The target is prefoldin subunit 4 from Chloropicon: MPSAPNAPQVTKEDQDQINAFGRLNNHYHEIQGKIKAKKKYSEDLEDASNELMLADGDIVKYSYGFVFVHMSEDTAEEKLTAAQEEVDQDITALEGELQDIRKNMDGLKTTLYSKFGNTINLEEE

The starting design is a 64-residue minibinder: MEEIREEAAEAARRARNGDPEVAIAYAEEIRRENPDMSEDDFVLILILALTILIVRRRREERNQ

The site is mostly helical. It combines a nonpolar and aromatic surface (target Y41, L45, V60, Y62, Y64, F66, V67, M71 and L80) with charged residues such as target D44, D47, E51 and K79. The binder lays its third helix along it, with its first two helices alongside.

All structures and binding effects here come from computation, not experiment. Each design is compared with its parent, the best design so far, which stays in place unless a successor is named. Residues belong to the binder unless marked as the target's.

## Design 1

What happens with M1L at the N-terminus, plus D40L and R57K in helix 3?

Result: The combination is expected to reduce affinity. L1 keeps methionine's contacts and position 57 remains marginal, but L40 cannot form aspartate's salt bridge with target K79. That loss is a plausible cause, though it is not isolated.

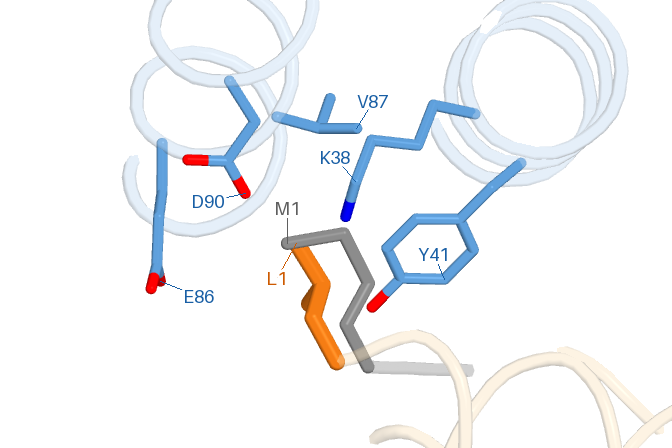
M1L near target Y41, E86 and V87, with the old side chain gray, the new one orange and target residues blue. Here and below, any dashes link polar atoms that lie close in one sampled model; the text follows the consensus of the predictions, so the two can differ.

## Design 2

How does I52L in helix 3 fare?

Result: By the model, this design is less likely to bind. Isoleucine has no steady contact, whereas leucine meets target D44, and M1 loses target E86 and V87. A nonpolar group beside a carboxylate may offer little in return.

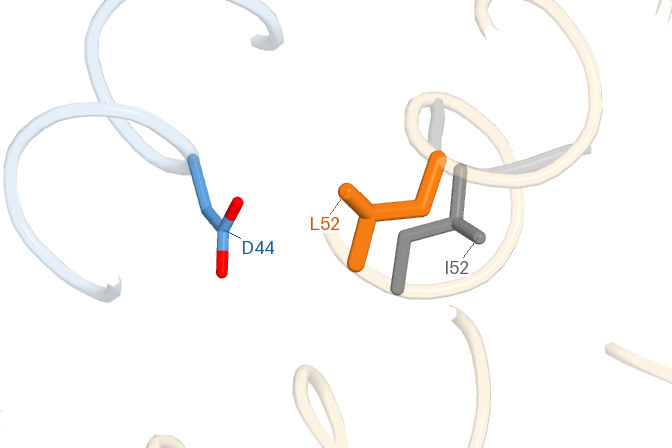
I52L beside target D44.

## Design 3

What comes of I24V in helix 2, with V55K and R57A in helix 3?

Result: Together they are expected to enhance affinity, and this design becomes the parent. V24 retains the contact with target F66, and A57 gives up only a marginal one. Where valine grazed target E51, K55 reaches target D47. A positive charge plausibly suits this acidic patch, but the three substitutions share the credit.

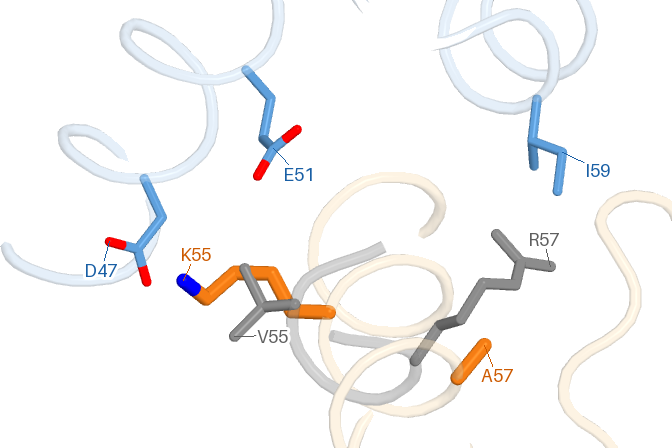
V55K and R57A with target D47, E51 and I59.

## Design 4

What is the effect of M1S at the N-terminus and E21Q in helix 2?

Result: The model finds binding more likely, so both carry forward into a new parent. Neither old residue has a steady contact in the previous parent. S1 brushes target Y41, while Q21 hydrogen-bonds to target Y62 and rests against target F66. A neutral amide may suit these rings better than a charge, although M1S could also contribute.

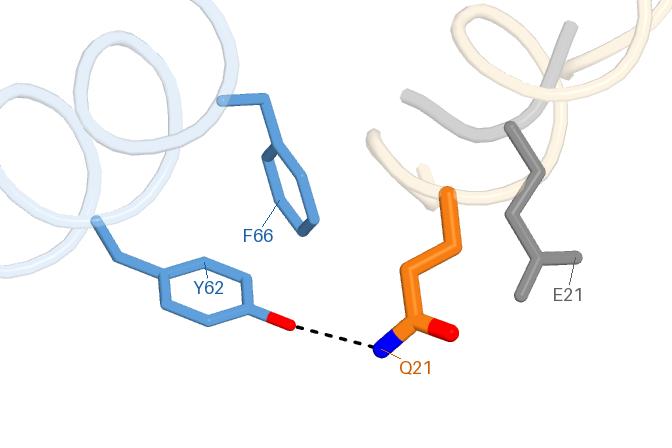
E21Q beside target Y62 and F66.

## Design 5

What about E2R in helix 1, with D40Y and L44V in helix 3?

Result: Expected affinity falls sharply. Y40 still touches target K79 but forms no salt bridge, the shorter V44 loses target A83, and R2 has no steady partner. Lost charge pairing and looser packing may both matter.

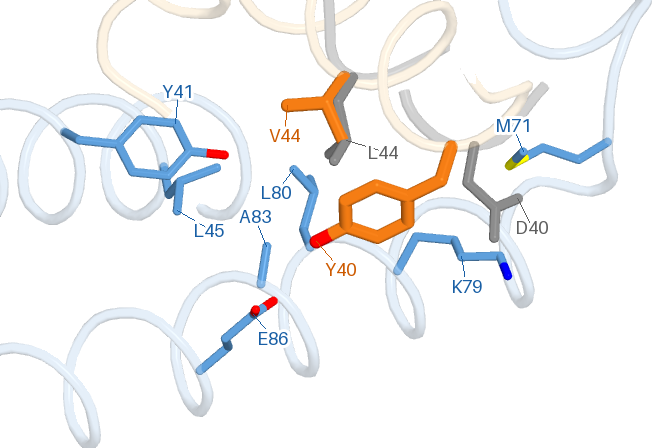
D40Y and L44V near target K79, L80 and A83.

## Design 6

How does the binder respond to Q21M in helix 2 and I47D in helix 3?

Result: It is far less likely to bind, by the model. No reliable bound arrangement emerges, so the new contacts are unknown. In the parent, I47 sits against target V67 and L80, where burying a carboxylate would probably be costly. Methionine also cannot reproduce Q21's hydrogen bond.

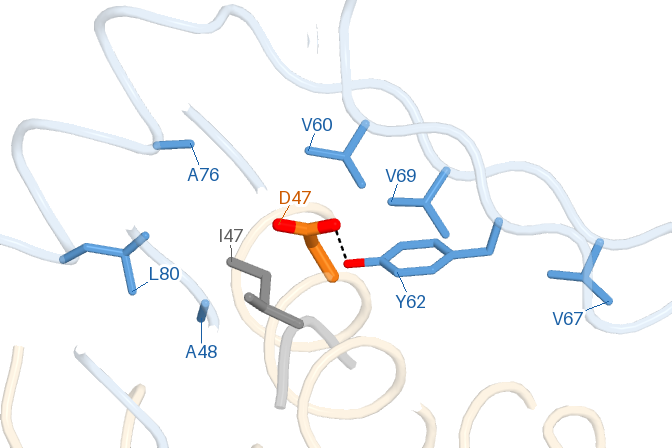
I47D with target V67, L80 and their neighbors.

## Design 7

What does I54N do in helix 3?

Result: It is expected to reduce affinity. Isoleucine fits against target E51, V60, S63 and Y64. Asparagine trades that packing for a hydrogen bond to target S63, and Q21 loses its bond to target Y62. The new polar contact apparently cannot replace the nonpolar fit.

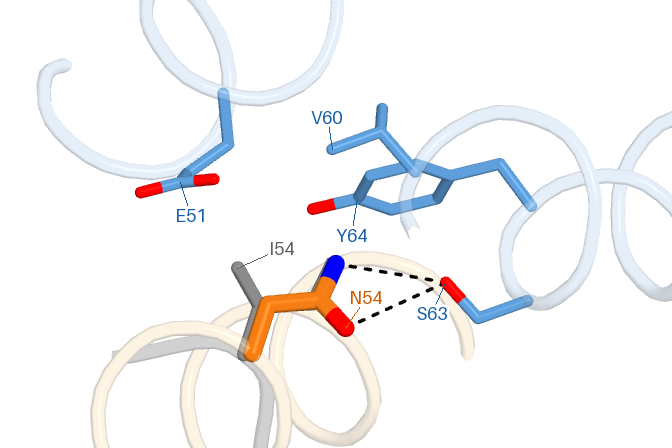
I54N among target E51, V60, S63 and Y64.

## Design 8

What follows from R5K in helix 1?

Result: The model makes binding much less likely. Arginine lies against target K40 and Y41, while lysine keeps only the tyrosine, and Q21's hydrogen bond disappears too. Since the charge is unchanged, arginine's flat, polar end may be what matters.

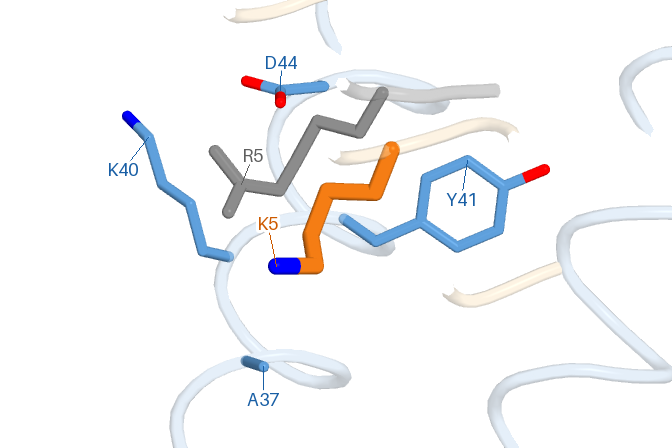
R5K near target K40, Y41 and D44.

## Design 9

How does R5H in helix 1 fare alongside E39Q and V43Q in helix 3?

Result: The set is expected to reduce affinity. H5 keeps arginine's partners and adds a hydrogen bond to target D44, while position 39 stays marginal. Q43 still meets target M71 but swaps valine's packing on target H70 for a bond to its backbone. I4 and L48 both lose target Y41. This design alone cannot separate these effects.

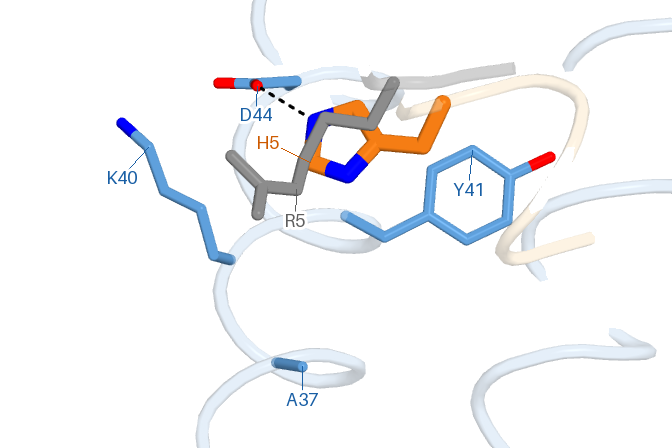
R5H with target K40, Y41 and D44.

## Design 10

What happens with S1V at the N-terminus, Q21M in helix 2 and K55Y in helix 3?

Result: A large drop in affinity is expected. V1 gains packing on target Y41, and Y55 lies against target D47 and E51. However, M21 loses the hydrogen bond to target Y62, and Y55 loses the salt bridge the parent's lysine makes with target D47. Added packing seems a poor exchange for these polar pairings.

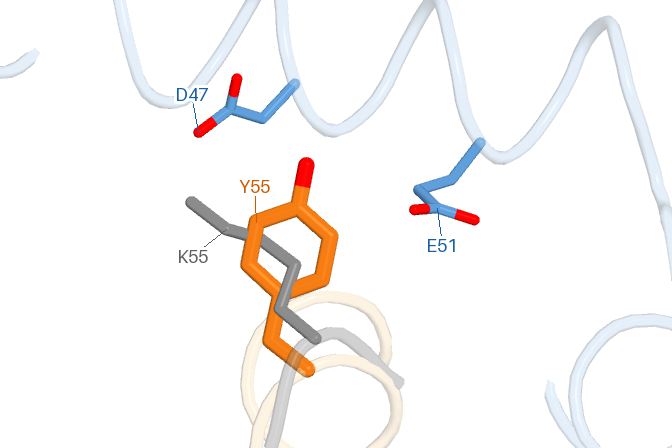
K55Y beside target D47 and E51.

## Design 11

What is the outcome of E2H in helix 1 with I54A in helix 3?

Result: Binding becomes less likely in the model. Position 2 is peripheral before and after, but alanine is too short to reach target V60, S63 and Y64. That missing bulk probably outweighs a new salt bridge between R5 and target D44.

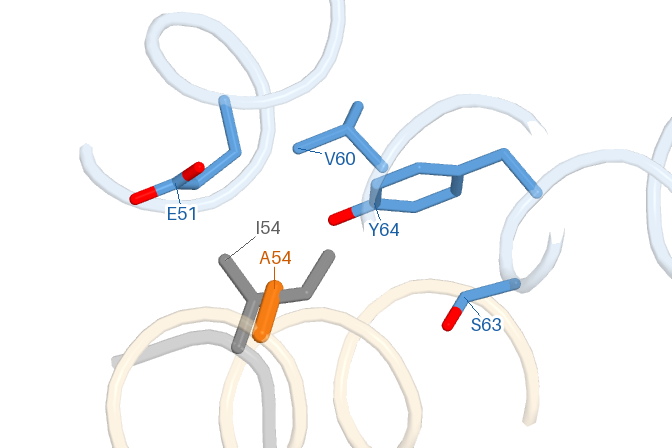
I54A near target E51, V60, S63 and Y64.

## Design 12

What does R5H do on its own?

Result: It is expected to enhance affinity, and this design becomes the parent. Histidine keeps arginine's contacts with target K40 and Y41 and hydrogen-bonds to target D44. Its flat, polar ring seems suited to both jobs. This suggests that E39Q, V43Q or both account for the setback in design 9.

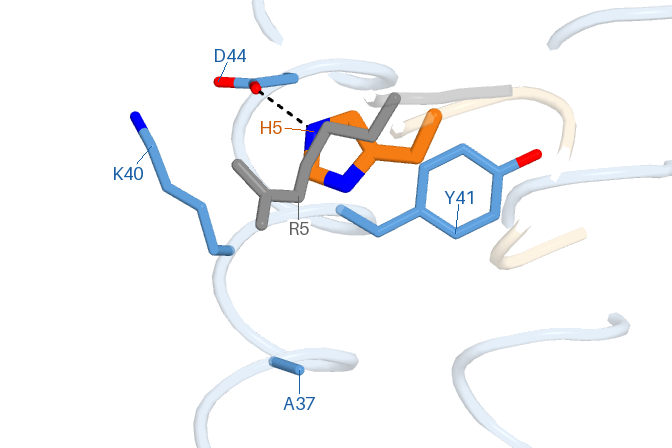
R5H among target A37, K40, Y41 and D44.

## Design 13

How does V43E in helix 3 compare?

Result: By the model, it is less likely to bind. Glutamate keeps target M71 and gains a salt bridge with target K79, but gives up target H70, while D40 loses its packing on that lysine. As with glutamine in design 9, a longer polar side chain seems a poor replacement for valine.

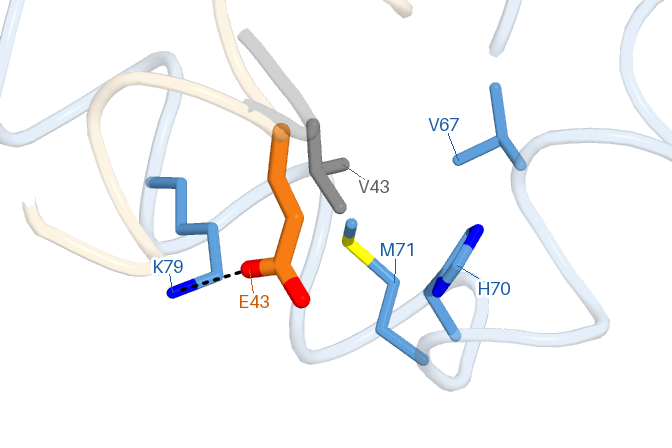
V43E near target H70, M71 and K79.

## Design 14

What comes of R59I in helix 3?

Result: Expected affinity is essentially unchanged, and the parent keeps R59. Neither side chain makes steady contact with the target, which probably explains the indifference.

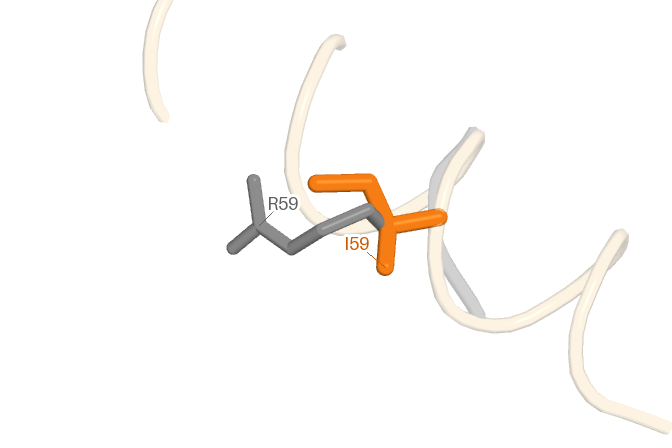
R59I, with no target residue close enough to be drawn.

## Design 15

What does I54N do now that the parent carries H5?

Result: It is again expected to reduce affinity. Asparagine only skims target V60, S63 and Y64, where isoleucine fits closely. K55 gains a salt bridge with target D44, but Q21 and R58 lose hydrogen bonds to target Y62 and the target D56 backbone, respectively. I54 may help seat the surrounding interface.

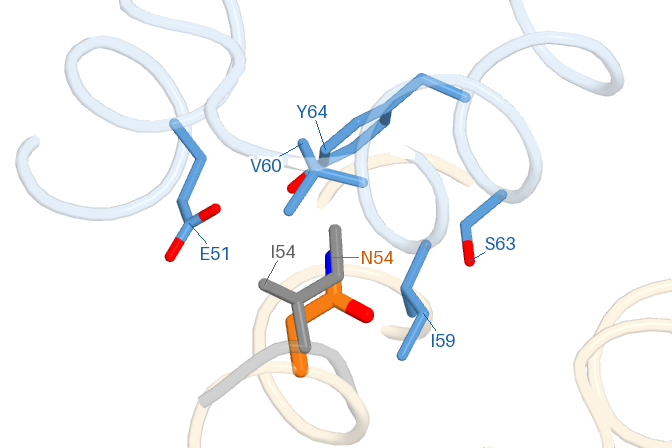
I54N with target V60, S63 and Y64.

## Design 16

What is the effect of F42M and L46H in helix 3?

Result: The pair makes binding far less likely, by the model. M42 loses phenylalanine's contact with target H70. H46 presses on target F66, which leucine only grazed, while P20 loses that ring, Q21 its hydrogen bond and V43 its contact with target H70. Either substitution could be unsettling this cluster.

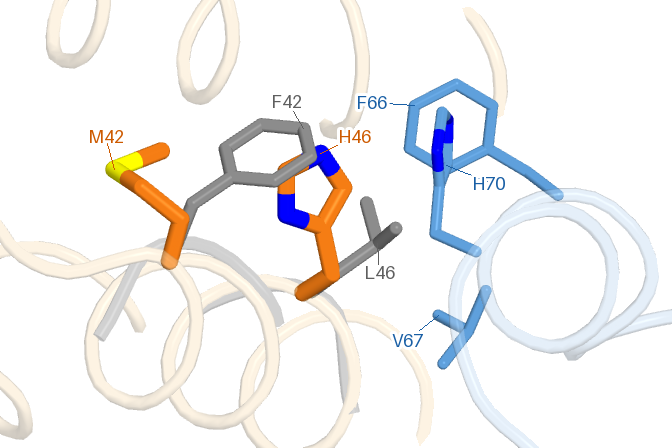
F42M and L46H near target F66, V67 and H70.

## Design 17

How does H5F in helix 1 fare?

Result: It is expected to reduce affinity greatly. Phenylalanine keeps target Y41 but loses target K40 and the hydrogen bond to target D44. A flat ring alone appears insufficient without polar atoms.

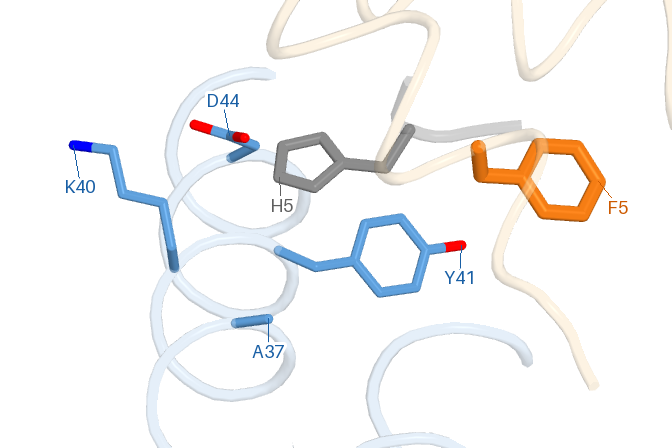
H5F near target K40, Y41 and D44.

## What the target wants

The best design overall is design 12: SEEIHEEAAEAARRARNGDPQVAVAYAEEIRRENPDMSEDDFVLILILALTILIKRARREERNQ

It carries M1S, R5H, E21Q, I24V, V55K and R57A. By the model, it is far more likely to bind than the starting design, and its interface is predicted with confidence.

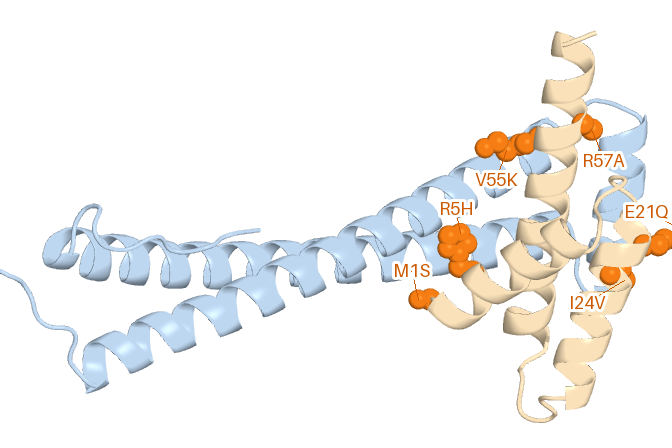
The final complex, with the target pale blue, the binder pale orange and side chains that differ from the start as orange spheres.

The predictions favor a nonpolar face on helix 3: compact V43 against target H70 and M71, I47 against target V67 and L80, and full-sized I54 against target V60 and Y64. F42 and L44 add packing but are changed only in combinations. L48, L50 and T51 also carry the interface and are never varied.

Around that face, the predictions favor matched polar partners. Position 5 prefers a flat, polar side chain, with histidine ahead of arginine and both well ahead of lysine and phenylalanine. Q21 pairs with target Y62, D40 with target K79, K55 with target D47 and R58 with target E51, although none of these pairings is tested alone.

The modelled results argue against polar or undersized residues in the nonpolar face, and against trading salt bridges for bulk. A new hydrogen bond or salt bridge is best avoided when it costs established packing.